# Changing a nanobody against CutA

The target is the divalent-cation tolerance protein CutA from Hyphomicrobiaceae.

Target sequence: MTSQAEFVLVYTTAPELGVAEAIGVQLVEEGLAACVNVLPGMRSIYSWQGEVQRDDEVVALIKTRSALSDRVIDRIEELHPYDVPAAFVISTSGGSIEFLKWVGEQTGGAA

Starting nanobody, numbered sequentially: EVQLVESGGGVVQPGGSLRLSCVASRIGYKLKWMAWYRQTPGNQRDWLATITKNDIPFYADSVKGRFTVSRDNAKNTVYLQMNSLRPEDTALYYCRDITDKYWGQGTLVTVSS

This is the structural model for those sequences.
């Protein structure tokens, strides 16, 4: 039996709370995510054109099936205000059985 | 520098309608993710509506069903259609470029009988 995670978190960030919420609503309505956690209060520190930038941003954690992760990333890229948004997959090593069953149900995992 | 220019504000009776417009001052600057906010004296700006670069709109509960955000990409213009206006909608209305974090100077909407 492979230990490949059936469920993942997709991590992304947004410039504002409203952006993260808008993306989250779309992913849930389209069945691409069961749940999106939106965490405000993140300080993004990065280098741009040789200077260190400090922006207030928001983290979004997207709970979905591993099989949907590429589609979620594609959809984030389509929706996101940035040309190259931060978006990547975080594998899970397990979870609450009933919670993961619910995630599967919300994302069409009966298949 | 890009400046956002709002227009379409004015005085209207309760129950009336106005359409606000927002354009960028720089030719060739494409509007992507855009939002509308409003502000009353002594208060922070309140978010009202957002339109994504893919024309998907989102609304605050206070204006849902009454306000419609839209865009015309050929004119590089974003609109806020405001219907069923109430006295509490009286405010200075701003468009915001979420992508590059620009604000407009605002257009005044007054709703009074």
């Amino acid at each position: 039996m492979t230990s490949q995670a059936e469920f993942v978190l997709v991590y992304t960030t947004a410039p504002e709370l409203g952006v993260a919420e808008a993306i989250g609503v779309q992913l849930v309505e389209e069945g691409l995510a069961a749940c999106v956690n939106v965490l405000p209060g993140m300080r993004s520190i990065y280098s741009w054109q040789g200077e260190v930038q400090r922006d207030d941003e928001v983290v979004a954690l997207i709970k979905t099936r591993s099989a949907l992760s590429d589609r979620v990333i594609d959809r984030i890229e389509e929706l996101h205000p940035y040309d190259v948004p931060a978006a990547f997959v975080i594998s899970t090593s397990g979870g609450s059985i009933e919670f993961l069953k619910w995630v599967g149900e919300q994302t069409g995992g009966a298949a | 520098e890009v400046q956002l220019v709002e227009s379409g504000g004015g005085v209207v009776q309760p129950g009336g309608s106005l359409r606000l417009s927002c354009v960028a001052s720089r030719i060739g600057y494409k509007l992507k993710w855009m939002a509308w906010y409003r502000q009353t004296p002594g208060n922070q700006r309140d978010w009202l509506a957002t339109i994504t670069k893919n024309d998907i709109p989102f609304y605050a509960d206070s204006v849902k069903g009454r306000f419609t955000v839209s865009r015309d990409n050929a004119k590089n213009t974003v609109y806020l259609q405001m219907n069923s206006l109430r006295p509490e909608d009286t405010a200075l209305y701003y468009c915001r470029d979420i992508t590059d974090k620009y604000w407009g100077q605002g257009t005044l909407v007054t709703v009074s009988s």

All structures and binding effects here are predicted from computer models, not measured.

## Round 1: W33K

Q: What's the verdict on W33K in the binder's CDR1?

A: Unfavourable, with weaker predicted binding. W33 rests against the target's V19, A22, I23, L79, H80 and P81 and hydrogen-bonds to the L79 backbone. With lysine, the model cannot place the binder reliably. A flexible, charged chain probably covers this largely nonpolar patch poorly. The starting design remains the parent.

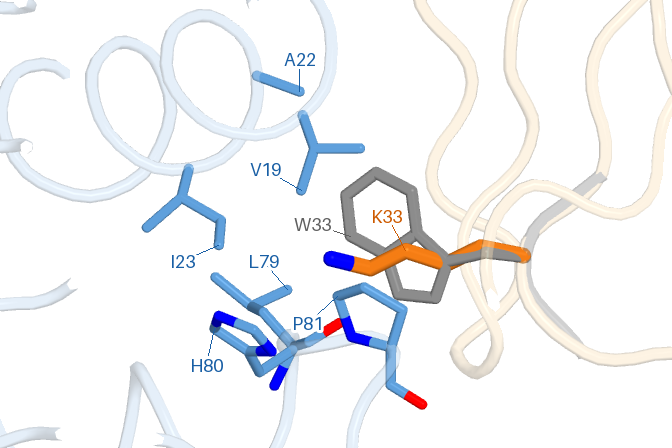
W33K overlaid on the parent's pose near target V19, A22, L79 and P81, with the old side chain gray, the new orange and target residues blue. In every panel, a dashed line is a polar contact in that particular model; the text goes by what most predictions agree on, which may be fewer bonds.

## Round 2: K32D and I98F

Q: Where does the variant with K32D and I98F stand relative to the parent?

A: Behind it in predicted binding. The binder's K32 (CDR1) forms a salt bridge with target D83, and its I98 (CDR3) touches target V19. The variant finds no dependable pose. Aspartate may repel D83, or phenylalanine may crowd V19. Neither change is kept.

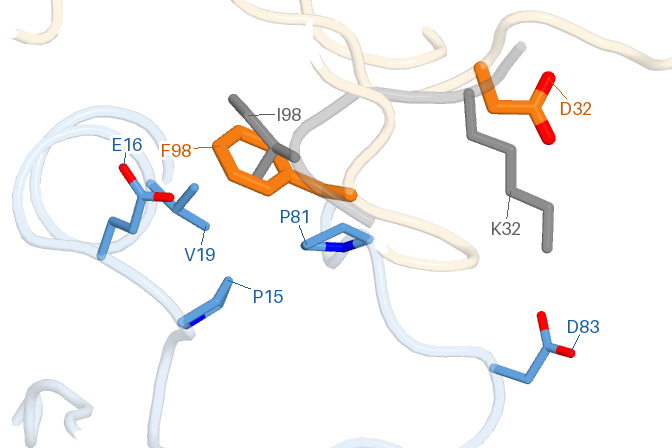
K32D and I98F, with target V19 and D83.

## Round 3: F58V and D100N

Q: Is F58V with D100N a downgrade?

A: No, a large predicted upgrade, and the new parent. In CDR2, F58 lies against target A22 and Q26, while valine meets G18 and A22. The binder's W47 gains target L17 and E21, and its T50 gains G18, although W33 loses H80. The smaller side chain may let the binder settle closer to this helix. Position 100 in CDR3 has no lasting contact either way, but losing its charge could also contribute.

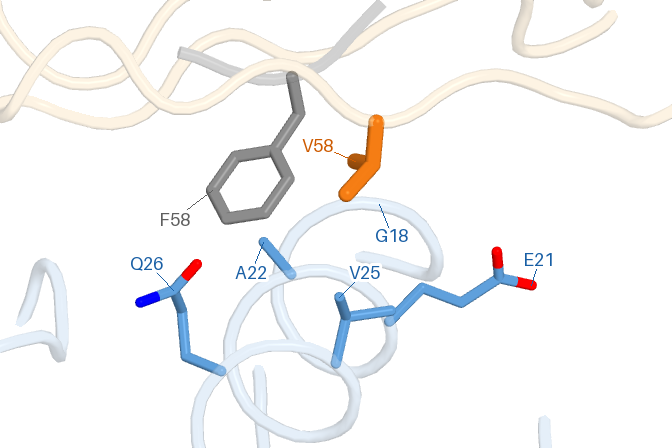
F58V, with target G18, A22 and Q26.

## Round 4: T99N

Q: Does T99N outperform the parent?

A: Yes, it is predicted to, and it carries forward. The binder's T99 in CDR3 only grazes target P81, whereas asparagine hydrogen-bonds to that residue's backbone. Its amide probably has the reach to meet the loop's carbonyl oxygen.

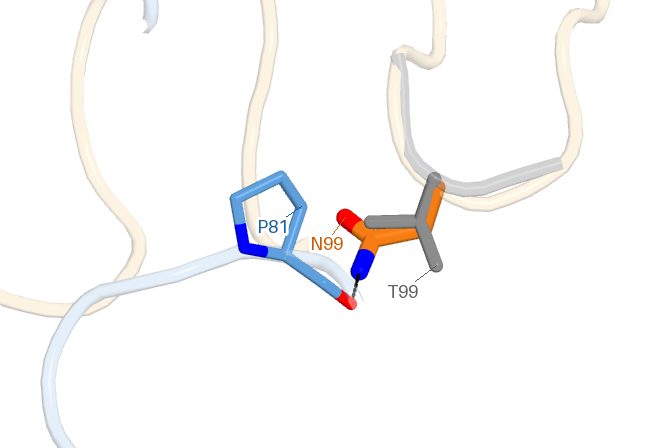
T99N, with target P81.

## Round 5: Y59N and R96Y

Q: How do Y59N and R96Y fare together?

A: Unfavourably: predicted binding weakens, and both are dropped. The binder's R96 in CDR3 lies against target E16 and forms a salt bridge with it, while tyrosine makes no stable contact. Position 59 in CDR2 merely brushes target E21 before and after, so the lost charge pair is the likelier cause.

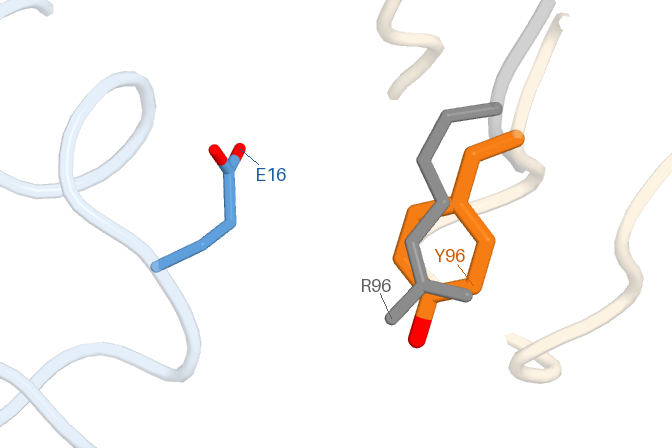
R96Y, with target E16.

## Round 6: R96S and K101D

Q: Where do R96S and K101D, both in CDR3, leave the binder?

A: Far behind the parent in predicted binding, so neither stays. The variant's placement is uncertain. Serine is too short and uncharged to replace the bridge to target E16. K101 only skims target D55 and Y82, but an aspartate near D55 could add repulsion.

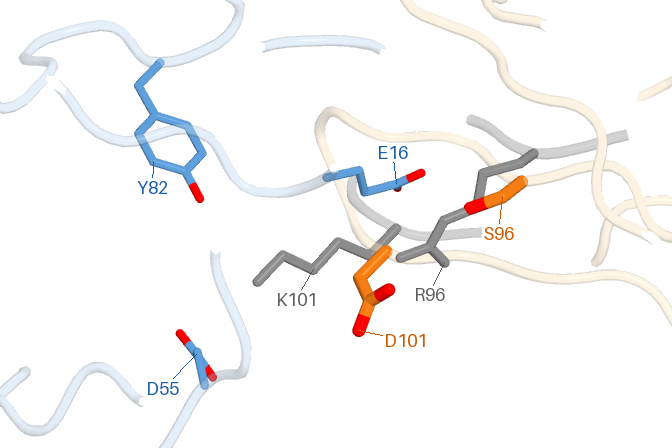
R96S and K101D, with target E16, D55 and Y82.

## Round 7: T50R and I98V

Q: Should T50R with I98V be considered a downgrade?

A: Yes, a large predicted one, and the parent stands. The binder's T50 (CDR2) sits on target G18, and its I98 touches E16, V19 and P81. No trustworthy pose emerges for the variant. Arginine may be too bulky for the close approach to glycine, and valine may reach less far than isoleucine.

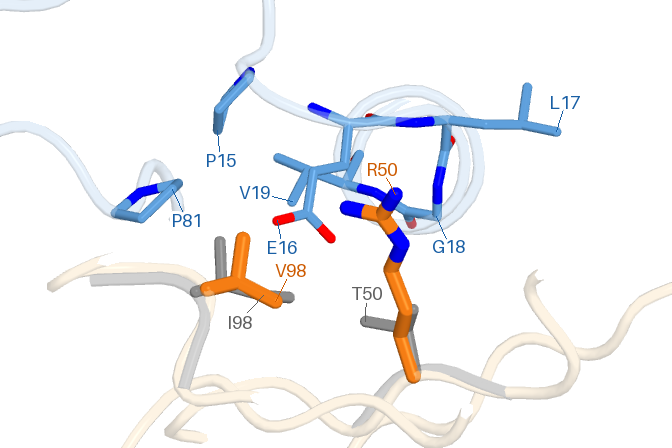
T50R and I98V overlaid on the parent's pose, with target E16, G18, V19 and P81.

## Round 8: N54E

Q: Is it correct that N54E beats the parent?

A: Yes, predicted binding improves, and the change is kept. The binder's N54 in CDR2 hardly reaches target L79. Glutamate rests against it and forms a salt bridge with target R75, so both its length and its charge appear useful.

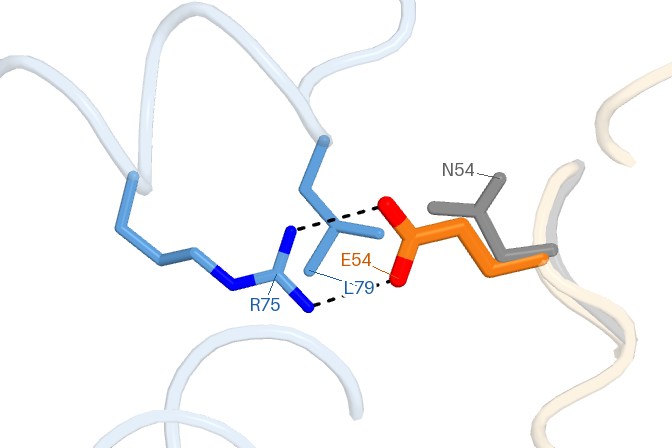
N54E, with target R75 and L79.

## Round 9: W33I

Q: What's the verdict on W33I?

A: Very unfavourable for predicted binding, so W33 stays. Of tryptophan's target contacts, isoleucine retains only P81, losing V19, A22, I23, L79 and the backbone hydrogen bond. The binder's E54 also loses L79. Being hydrophobic seems insufficient without the broad ring and its NH donor.

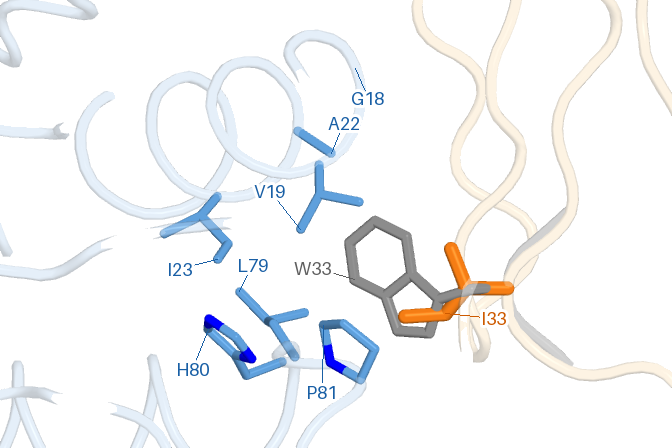
W33I, with target V19, A22, I23, L79 and P81.

## Round 10: K53P and I56F

Q: Where does the CDR2 pair K53P and I56F stand?

A: Ahead in predicted binding, making it the new parent. I56 touches target Q26, and phenylalanine extends this to V25. Proline gives up K53's contact with target L79 and its hydrogen bonds to the E78 and H80 backbone, and the binder's E54 loses L79 too. Wider helix coverage or a stiffer loop may outweigh these losses, but neither change is tested alone.

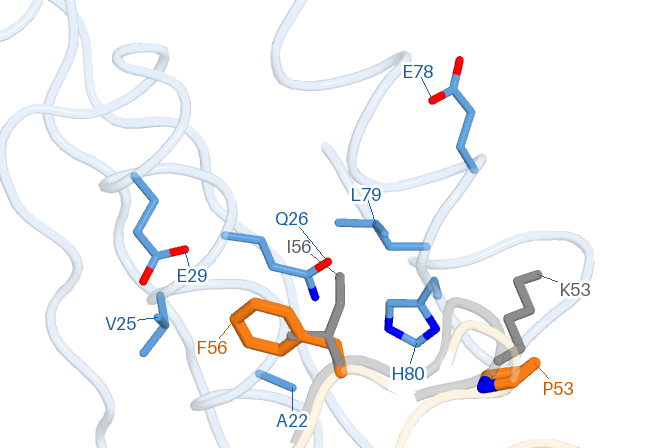
K53P and I56F, with target V25, Q26, E78, L79 and H80.

## Round 11: W33V

Q: Is W33V a step down from the parent?

A: Yes, a steep one in the prediction, and it is discarded. The binder's W33 spans target V19, A22, L79 and P81, but with valine the model settles on no clear arrangement. Like isoleucine, valine is probably too small, and its side chain cannot hydrogen-bond to L79.

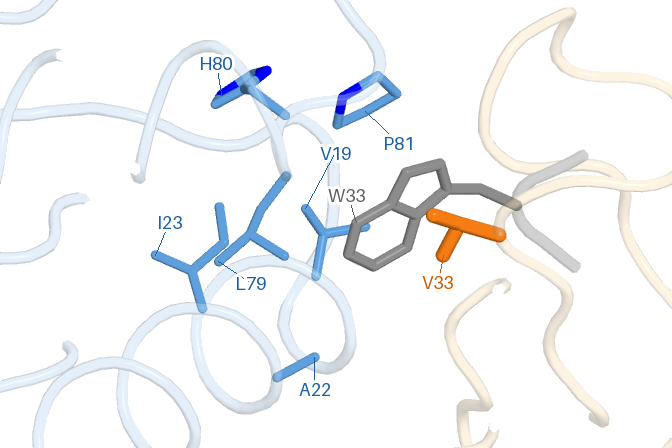
W33V, with target V19, A22, L79 and P81.

## Round 12: W33F and A35K

Q: Do W33F and A35K in CDR1 improve on the parent?

A: No, predicted binding is far weaker, and both are dropped. The variant cannot be positioned with confidence. Phenylalanine is aromatic but smaller than tryptophan and lacks the donor for target L79. A35 has no regular target contact, yet lysine there could crowd neighbouring binder residues, so either change may be responsible.

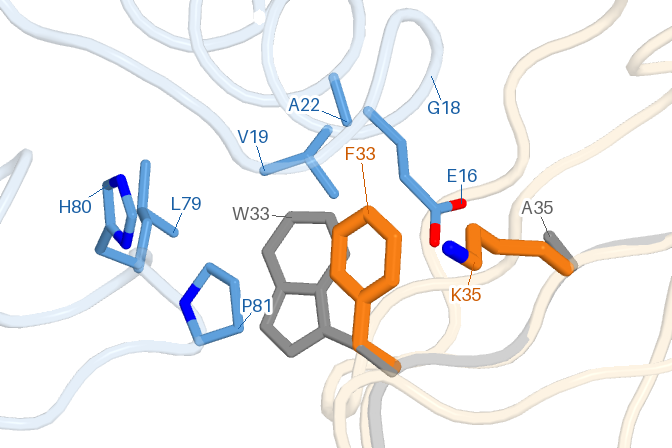
W33F and A35K overlaid on the parent's pose, with target V19, A22, L79 and P81.

## Round 13: F56I and R96S

Q: What comes of F56I with R96S?

A: Much weaker predicted binding, leaving the parent unchanged. Isoleucine loses target V25 and scarcely meets Q26, while serine loses the salt bridge and only grazes target E16. The binder's Y37 gains packing against E16 and its I98 against P15, apparently too little to compensate.

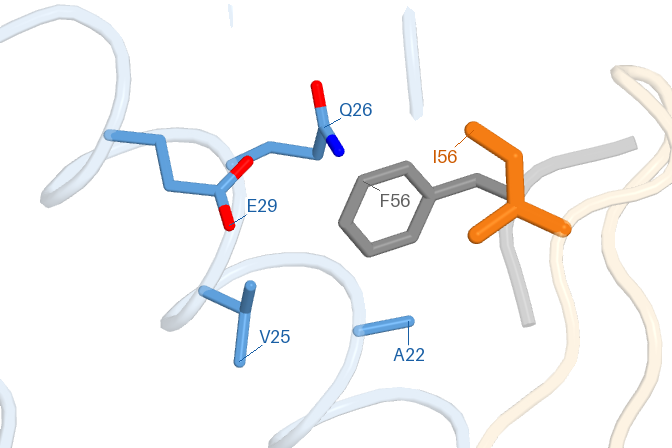
F56I, with target V25 and Q26.

## Round 14: T50E and R96S

Q: How does T50E with R96S compare with the parent?

A: It falls far behind in predicted binding and is set aside. The model gives no reliable pose. Glutamate puts a longer, charged chain where threonine meets target G18, and serine removes the positive partner of target E16. Both plausibly hurt.

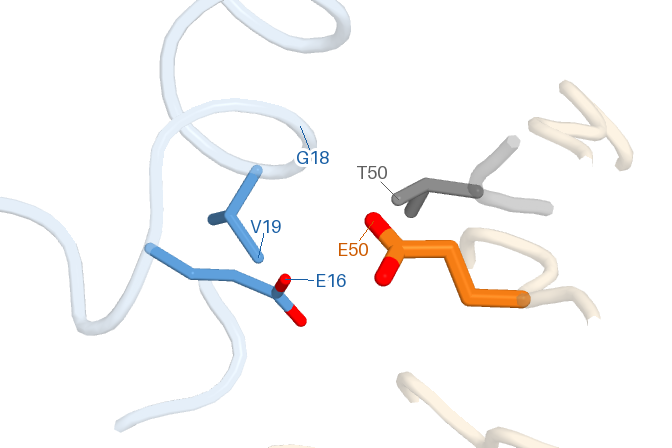
T50E, with target E16, G18 and V19.

## Round 15: T50L

Q: Does T50L count as a downgrade?

A: Yes, a large predicted one, so T50 stays. Leucine keeps target G18 and adds V19, and the binder's F56 gains A22. However, its V58 loses G18 and its R96 no longer lies against E16. The larger side chain probably shifts the binder out of its close fit, showing that added contacts can come at a cost nearby.

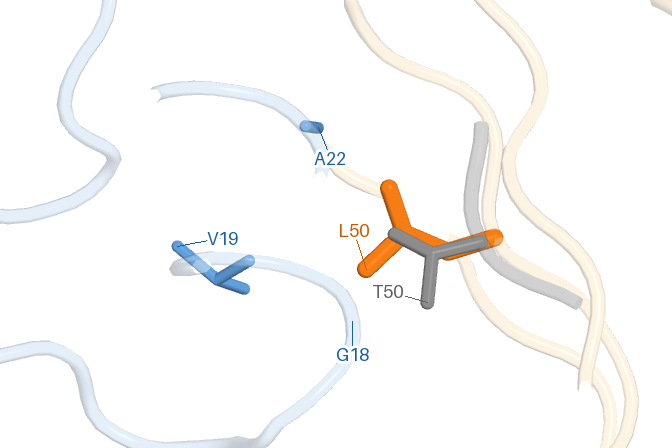
T50L, with target G18, V19 and A22.

## Round 16: T50Q and F56Y

Q: Does T50Q with F56Y outperform the parent?

A: No, it is predicted to do far worse and is not kept. The contacts of T50 with target G18 and of F56 with V25 and Q26 give way to an uncertain pose. Glutamine, like every replacement tried at 50, is larger than threonine and may not fit. The effect of tyrosine's hydroxyl cannot be separated out.

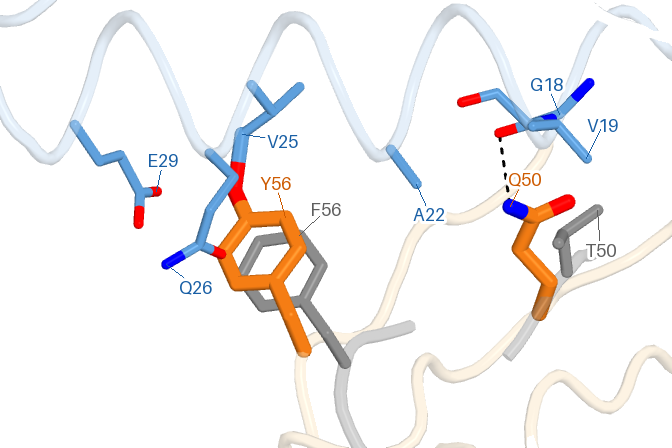
T50Q and F56Y, with target G18, V25 and Q26.

## Round 17: T52V and R96S

Q: What's the verdict on T52V with R96S?

A: Strongly unfavourable for predicted binding, and the parent stands. In CDR2, T52 skims target A22 and Q26, and valine skims only A22. Serine again leaves target E16 without its salt bridge, the likelier cause, even though the binder's W33 regains H80.

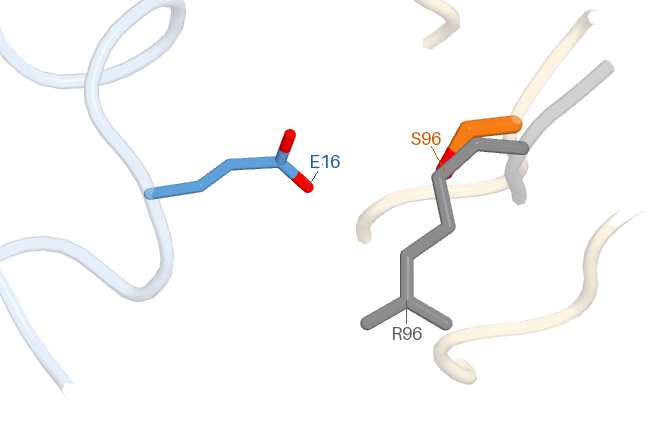
R96S, with target E16.

## The best design

The round 10 design is the best overall. It carries K53P, N54E, I56F, F58V, T99N and D100N, has a confidently modelled interface, and is predicted to bind far better than the start.

Final sequence: EVQLVESGGGVVQPGGSLRLSCVASRIGYKLKWMAWYRQTPGNQRDWLATITPEDFPVYADSVKGRFTVSRDNAKNTVYLQMNSLRPEDTALYYCRDINNKYWGQGTLVTVSS

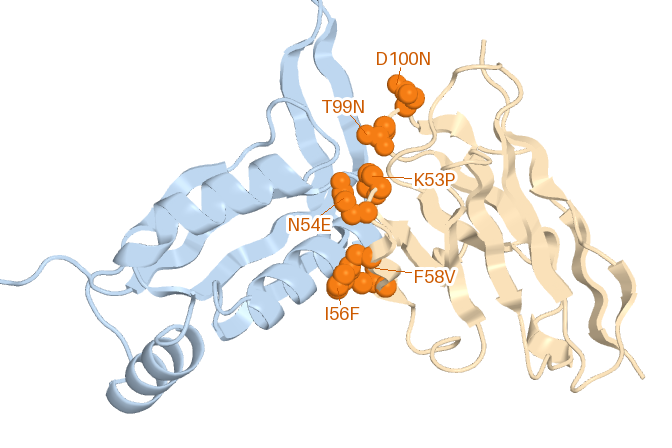
The final complex, with the target pale blue, the binder pale orange and side chains that differ from the start as orange spheres.

## What this target wants from a binder

The predictions favor tryptophan at binder position 33, covering target V19, A22, L79 and P81 and hydrogen-bonding to the L79 backbone. They also favor arginine at 96 to pair with target E16, supported by a hydrogen bond from framework Y37. Every variant lacking R96 does worse, though each carries a second change.

Along the target helix, the preferred fit uses compact binder residues near G18 (T50 and V58), flanked by W47 against L17 and E21 and F56 against V25 and Q26. In CDR3, I98 covers target E16 and V19, and N99 supplies an amide for the P81 backbone. Glutamate at 54 helps when introduced, although its bridge to target R75 is not among the final model's main contacts.

The predictions argue against shrinking W33, enlarging T50, or removing the long, positively charged side chain at 96.